# Substitutions in a nanobody against a Cognatishimia globin

The starting design is a nanobody (VHH) that the prediction cannot place reliably on its target, a globin domain-containing protein from Cognatishimia. All structures and outcomes here are computed, and none has been tested experimentally.

Target sequence, possibly a single domain: MADLTKDEVKLIQDSYRGIKLQQGYLAEAFYRILFRNTPAARDLFPEEMSGQLEKFSDMLEFIVNNLSTPWLFTGKIKRLGRRHVNYNAEAEHYDLVGEALIQAVEDMAPRTLTDAEIAAWEKAYRGIASMMKDAAYTDAA

Starting nanobody: EVQLVESGGGLVQAGESLRLSCAASGSIFDIILMGWYRQPPGKQREGVAAINGDGIATYAESVKGRFAISKANAKNTVYLQMNSLRPEDTAVYYCKVVNSDGAYWGQGTQVTVSS

Here is the predicted structure of the unmutated complex.
């Protein structure tokens, strides 16, 4: 998170605002892509998804709006990472989630995102995933 | 794969109406969203209206009350009824479909509203 430049934060926030017209659909797109690419992941989630879609949307919006002030969400991210230890979360799971997220963002965008915008989203996701993994394996010890 | 064919664009006077159509074919199952986007001259493409599989529609604030999105499931076609057109509605209008495989775009249809 400390590695995001002001320009990268702006690229993410501006592209996210362009998606916001269809913000409920972003969460649906994410989970459909994730479950298509990784069918076994479906078993980790409840059959009724409306609560999960809402939680995803709320967390994403909170993180995106506060990318310049990461201390506002770091504790939530670390708690989320610790919970994933109990679900046998592996590095490959974080990669699959990241791929589904970036694909969903690209699909829901009102235009083709630039390489810089995609890279900024990927960099932000890698930072969050790193926080989750560090919390899962370092603090749980 | 989804193929999209748009029609209905053209030149009209301010205050008039147009109806855009977008016929989808190919892998049209598992559709999350069908929608209309526009790119005004010299600006980035922006969302105009979208409709999901349940028929729930969303609209940009600038077009609420003037534009209506609808779909004809039997024809796999989404429509955009554009009423009370203004010169600022001038743009290339694009149809979009999203399923779990990705986003698919039409080639665009020009709408020009003269004052």
């Amino acid at each position: 998170m400390a590695d995001l430049t002001k320009d990268e934060v702006k690229l993410i926030q501006d592209s996210y605002r362009g998606i916001k017209l269809q913000q409920g659909y972003l969460a649906e797109a994410f989970y459909r892509i994730l479950f298509r690419n990784t069918p076994a992941a479906r078993d980790l989630f409840p059959e009724e998804m409306s609560g999960q879609l809402e939680k995803f949307s709320d967390m994403l919006e909170f993180i995106v709006n506060n990318l310049s002030t990461p201390w506002l969400f770091t504790g939530k991210i670390k708690r989320l990472g610790r919970r994933h230890v109990n679900y046998n979360a592996e590095a490959e799971h974080y990669d699959l989630v990241g791929e589904a997220l970036i694909q969903a963002v690209e699909d829901m965008a009102p235009r083709t995102l630039t390489d810089a915008e995609i890279a900024a989203w990927e960099k932000a996701y890698r930072g969050i995933a790193s926080m989750m993994k560090d919390a899962a394996y370092t603090d749980a010890a | 794969e989804v193929q999209l064919v748009e029609s209905g664009g053209g030149l009209v006077q301010a205050g008039e109406s147009l109806r855009l159509s977008c016929a989808a074919s190919g892998s049209i199952f598992d559709i999350i969203l069908m929608g209309w986007y526009r790119q005004p001259p010299g600006k980035q493409r922006e969302g105009v209206a979208a409709i999901n599989g349940d028929g729930i529609a969303t609209y940009a604030e600038s077009v609420k009350g003037r534009f209506a999105i609808s779909k004809a499931n039997a024809k796999n076609t989404v429509y955009l009824q554009m009423n009370s057109l203004r010169p600022e509605d001038t743009a290339v209008y694009y149809c979009k479909v999203v399923n779990s495989d990705g986003a698919y775009w039409g080639q665009g249809t020009q709408v020009t509203v003269s004052s």

Residues are numbered sequentially along each chain, not by an antibody scheme. Every substitution is in the nanobody, and each variant is made from and compared with the current lead, initially the starting design.

## 1. Positions 32, 99 and 102

Changing I to N at position 32 (CDR1), with N to T at 99 and G to N at 102 (CDR3), is predicted to impair binding. All three new side chains are small and polar. Neither design docks convincingly, so contacts cannot explain the decline.

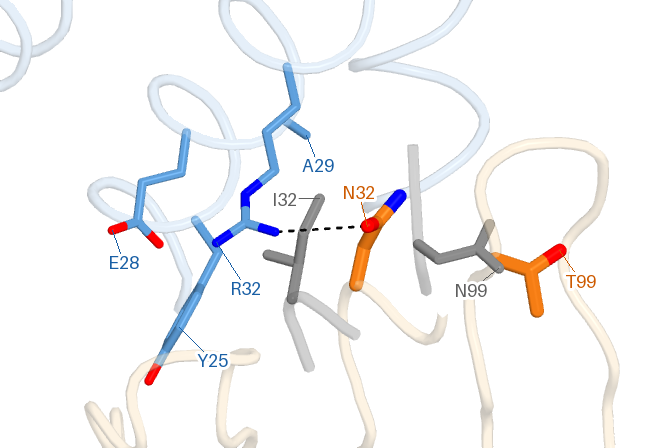
I32N and N99T near target Y25, E28, A29 and R32, with old side chains gray, new ones orange and target residues blue. Throughout, dashed lines are the polar contacts of just the one model drawn; the text goes by what most predictions agree on, which may be fewer bonds.

## 2. Positions 58, 99 and 102

T to L at position 58 (CDR2), N to M at 99 and G to A at 102 give a poorer predicted binder. The added nonpolar surface leaves the placement uncertain.

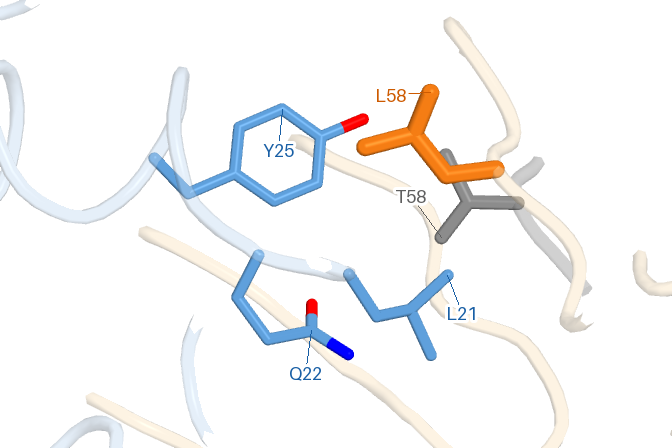
T58L with target L21, Q22 and Y25.

## 3. Positions 52, 98 and 102

N to D at position 52 (CDR2), V to Y at 98 (CDR3) and G to A at 102 are together expected to hurt. The variant gains a negative charge and an aromatic ring, but no dependable interface.

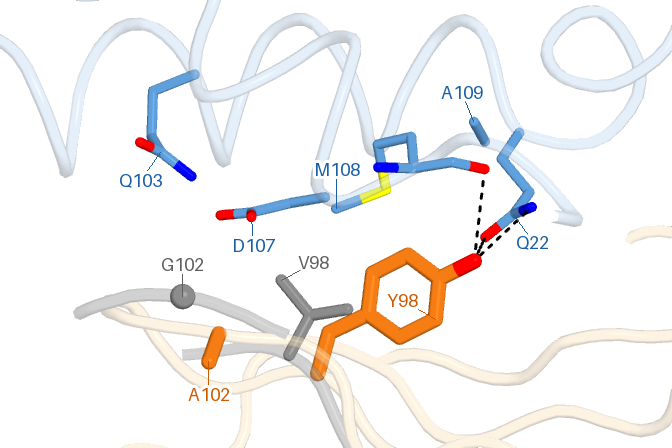
V98Y and G102A with target Q22, Q103, D107, M108 and A109.

## 4. Positions 33 and 96

Pairing L to W at position 33 (CDR1) with K to L at 96 (CDR3) is predicted to be damaging. One side chain grows and the other loses its charge, while the binding mode stays unresolved.

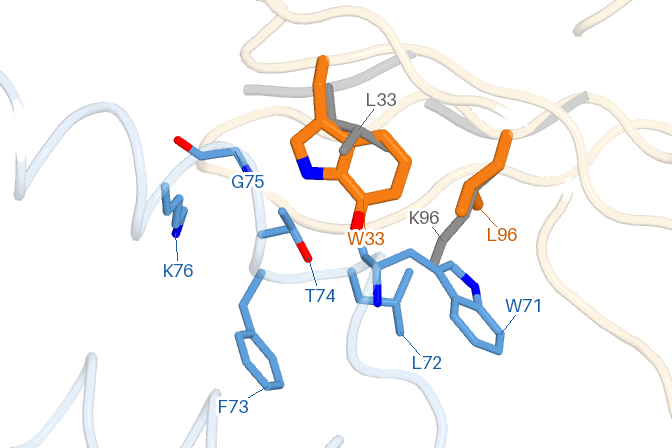
L33W and K96L near target W71 through K76, with the old binder laid onto the new pose.

## 5. Positions 32, 99 and 102

I to T at position 32, N to R at 99 and G to M at 102 are predicted to impair binding. Longer side chains in CDR3 bring no trustworthy contacts to interpret.

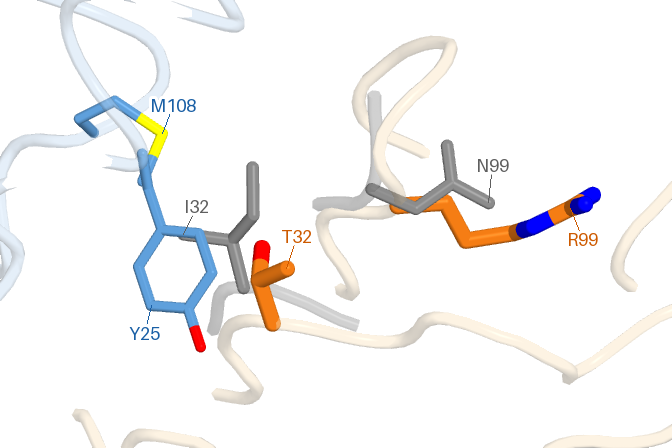
I32T and N99R near target Y25 and M108, with the old binder laid onto the new pose.

## 6. Positions 33 and 103

A poorer predicted binder results from L to G at position 33 and A to S at 103 (CDR3). Both reduce hydrophobicity, but with the docking still unsettled, the cause is unclear. The starting design remains the current lead.

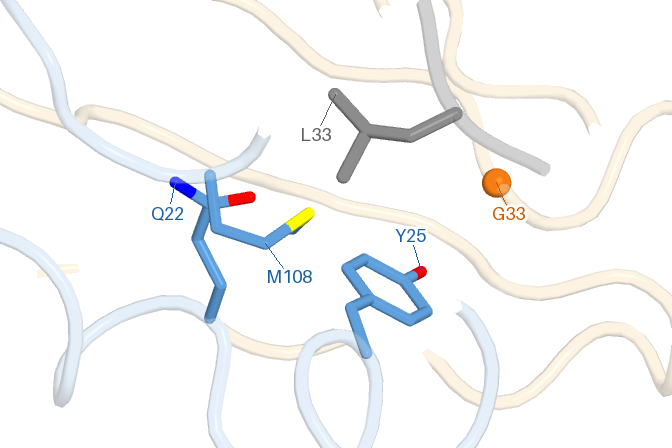
L33G with target Q22, Y25 and M108.

## 7. Position 50

A to F at position 50 (CDR2) is predicted to improve binding greatly. The nanobody now has a well-defined position, with F50 resting against target L21, Q22 and Y25, where a loop meets a helix. The ring probably covers surface beyond the reach of alanine's methyl group. This lone substitution earns the credit, and the variant becomes the current lead.

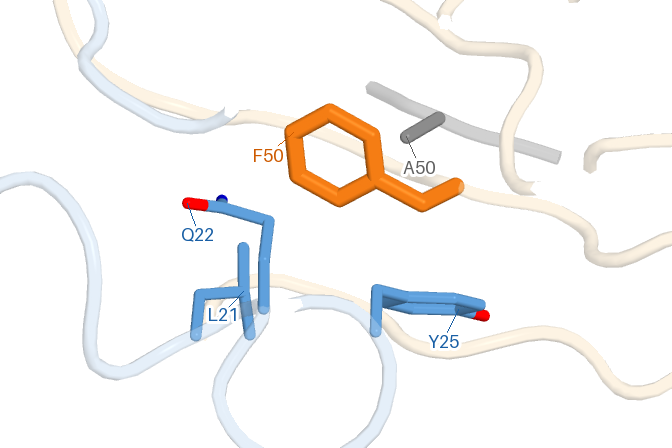
A50F with target L21, Q22 and Y25.

## 8. Position 96

K to R at position 96 is predicted to be severely damaging. In the current lead, K96 hydrogen-bonds to the backbone of target D107, M108 and A109, at the end of a helix. With arginine, the complex is no longer reliably modelled. The charge is unchanged, so shape is the likely cause: lysine's compact amino group may fit among the backbone carbonyls where a broad, flat guanidinium cannot.

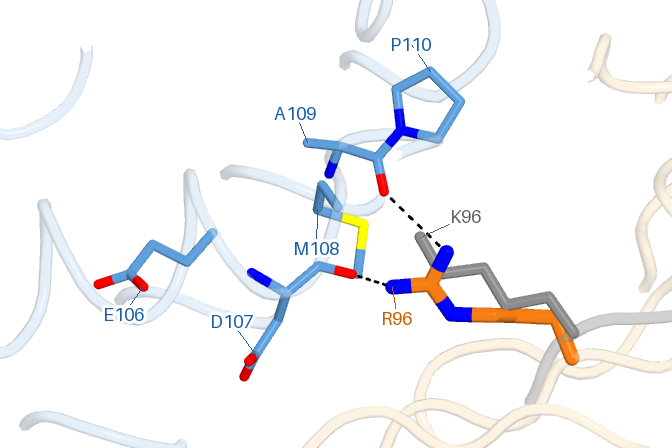
K96R with target E106 through P110.

## 9. Positions 32 and 52

I to V at position 32 and N to Y at 52 are expected to hurt badly. Nanobody I32 lies against target E28, A29 and R32, and N52 against target Y25, but the variant has no clear binding mode. Valine may leave a gap, or tyrosine may crowd the helix; the effects cannot be separated.

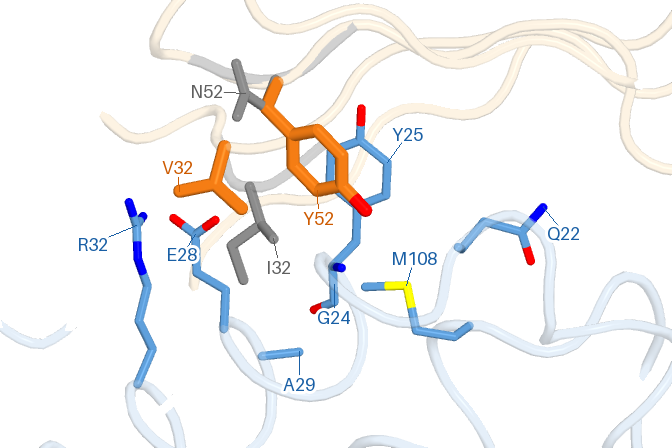
I32V and N52Y near target Y25, E28, A29 and R32, with the variant laid onto the earlier pose.

## 10. Positions 56, 100 and 102

I to L at position 56 (CDR2), with S to L at 100 and G to R at 102 (CDR3), is predicted to be advantageous. S100 offered a backbone hydrogen bond to target R36. L100 keeps it, adds one to target Q103, and nestles against target R32, I33 and R36. Leucine suits both isoleucine and the hydrocarbon stems of arginines, making this a plausible, though unisolated, source of the gain.

L56 retains the backbone hydrogen bond to target Y25, and R102, like the glycine before it, only grazes the target. Elsewhere, nanobody N52 gains a hydrogen bond to target E28 and F50 a backbone bond to Y25, while the backbone bond to target R32 passes from nanobody D30 to I31. All three substitutions are carried forward.

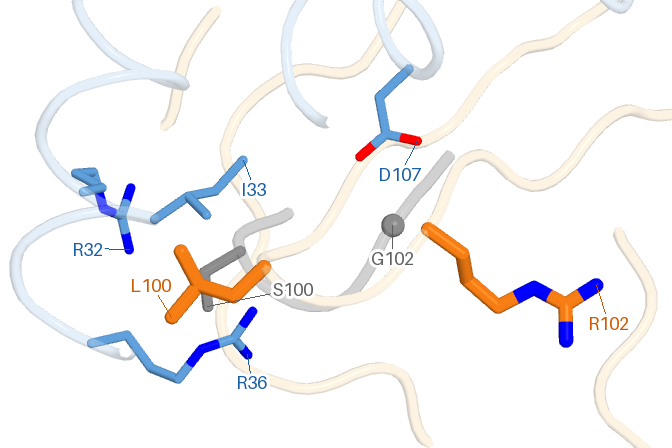
S100L and G102R with target R32, I33, R36 and D107.

## 11. Positions 33 and 58

L to D at position 33 and T to G at 58 yield a much poorer predicted binder. L33 sits against target Y25 and M108, while T58 both presses on Y25 and hydrogen-bonds to it. The variant loses its defined placement. Charge beside a nonpolar patch, removal of the threonine side chain, or both could be responsible.

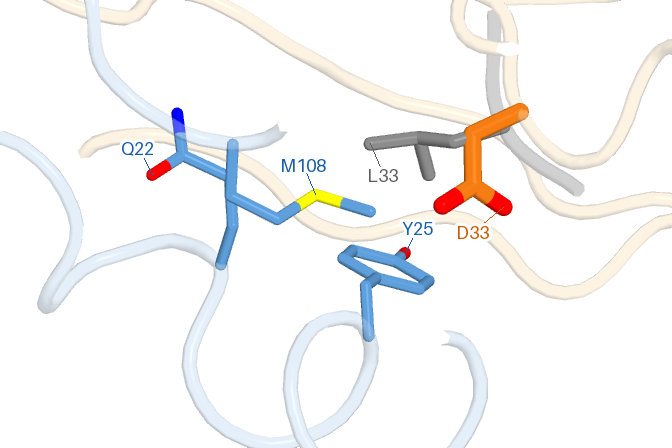
L33D near target Q22, Y25 and M108, with the variant laid onto the earlier pose.

## 12. Positions 98, 101 and 103

V to K at position 98, D to Y at 101 and A to Y at 103, all in CDR3, are predicted to impair binding sharply. Nanobody V98 contacts target D107 and M108, A103 contacts D107, and D101 forms a salt bridge with target R36. The variant's docking is unreliable. Tyrosine cannot replace that charge pairing, and the larger residues at 98 and 103 may not fit.

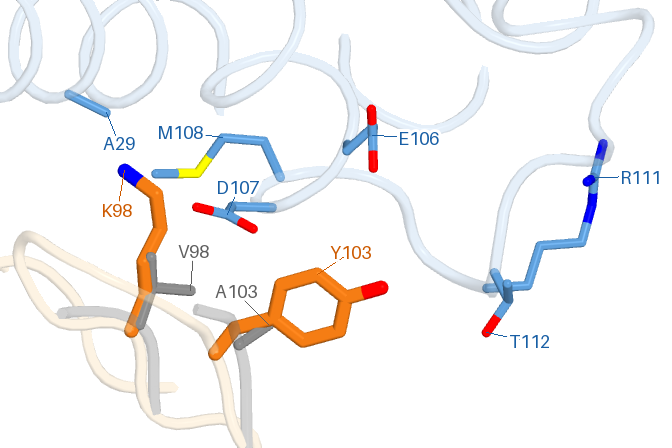
A103Y and V98K near target D107, M108 and R111, with the variant laid onto the earlier pose.

## 13. Positions 33 and 51

L to F at position 33 and I to M at 51 (CDR2) are expected to help. F33 keeps leucine's contacts with target Y25 and M108 and extends to Q22, against which the nanobody's framework Y37 now also settles. Position 51 only brushes Y25 before and after, so the broader ring is the likelier contributor, although it is not tested alone.

There are apparent costs: nanobody I31 loses its backbone bond to target R32, I32 loses contact with target E28, and D54 comes near the like-charged E28. This variant becomes the current lead.

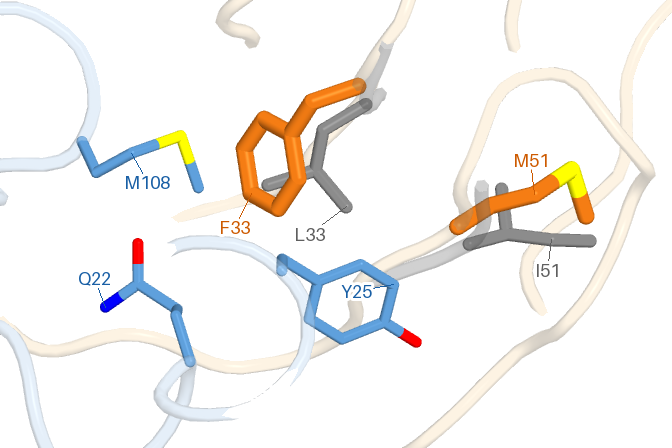
L33F and I51M with target Q22, Y25 and M108.

## 14. Positions 50 and 102

Reverting F to A at position 50 and R to G at 102 is predicted to be highly damaging. The nanobody stays docked, but A50 touches only target Y25, giving up L21 and Q22. Nanobody Y37 also stops resting on Q22, and D101 loses its backbone bond to target Q103. Since R102 made little contact and F50 helped alone in variant 7, the missing ring probably accounts for most of the loss.

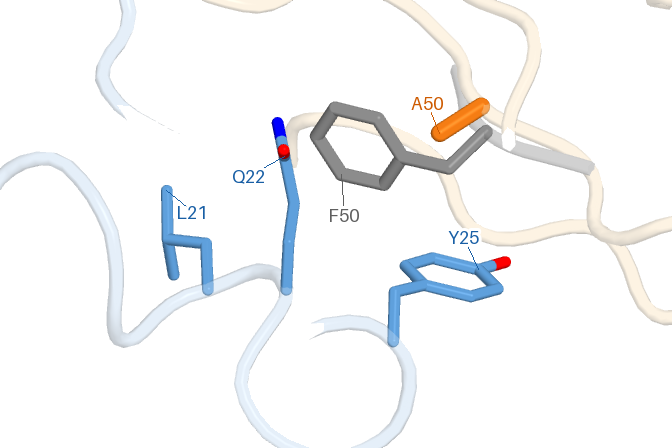
F50A with target L21, Q22 and Y25.

## 15. Positions 33 and 52

F to K at position 33 and N to D at 52 are expected to hurt considerably. The variant cannot be placed with confidence. Lysine brings charge to where F33 covered target Q22, Y25 and M108, and aspartate may repel target E28, the hydrogen-bond partner of N52. Either could disrupt the interface.

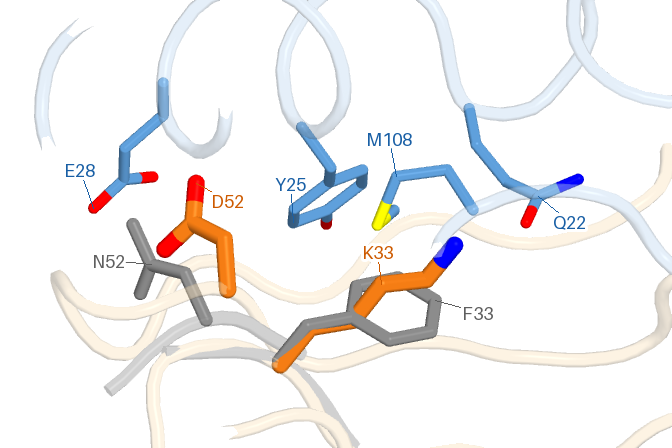
F33K and N52D near target Q22, Y25, E28 and M108, with the variant laid onto the earlier pose.

## 16. Position 56

L to S at position 56 makes a far poorer predicted binder. The backbone hydrogen bond to target Y25 gives way to a glancing contact, and nanobody N52 loses its bond to target E28. D54 no longer sits near E28, but this does not compensate. Both isoleucine and leucine preserve the backbone bond, suggesting that a bulky nonpolar side chain helps position CDR2.

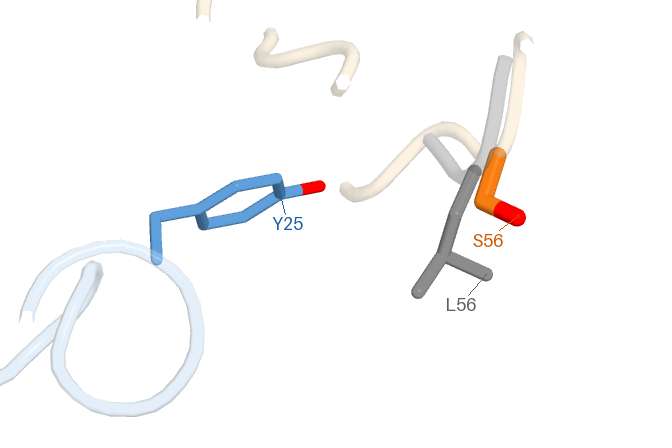
L56S with target Y25.

## The resulting design

Variant 13 is the best overall, a far better predicted binder than the start, with a confidently modelled interface. It carries L33F, A50F, I51M, I56L, S100L and G102R.

Final nanobody: EVQLVESGGGLVQAGESLRLSCAASGSIFDIIFMGWYRQPPGKQREGVAFMNGDGLATYAESVKGRFAISKANAKNTVYLQMNSLRPEDTAVYYCKVVNLDRAYWGQGTQVTVSS

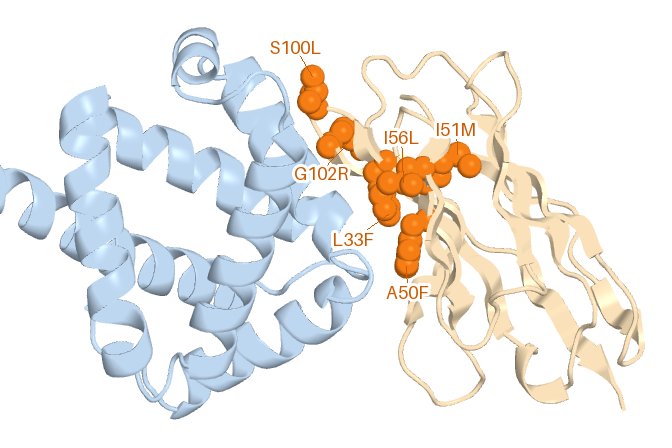
The final complex, with the target pale blue, the binder pale orange and side chains that differ from the start as orange spheres.

## What the predictions favor

The predictions favor enclosing target Y25 and its surroundings. Phenylalanine at nanobody position 50 covers L21, Q22 and Y25, and another at 33 spans Q22, Y25 and M108. A bulky aliphatic residue at 56, threonine at 58 and asparagine at 52 support hydrogen bonds to target Y25 and E28.

In CDR3, they favor lysine at 96 for the backbone of target D107 to A109, leucine at 100 against target R32, I33 and R36, and aspartate at 101 opposite R36. Nanobody I32, the compact V98 and A103, and framework Y37 and W105 complete the interface.

The clearest things to avoid are arginine at 96, serine at 56 and alanine at 50. Charge at 33, aspartate or tyrosine at 52, glycine at 58, loss of the acid at 101 and bulk at 98 or 103 also look unfavorable, though each is seen only alongside other substitutions.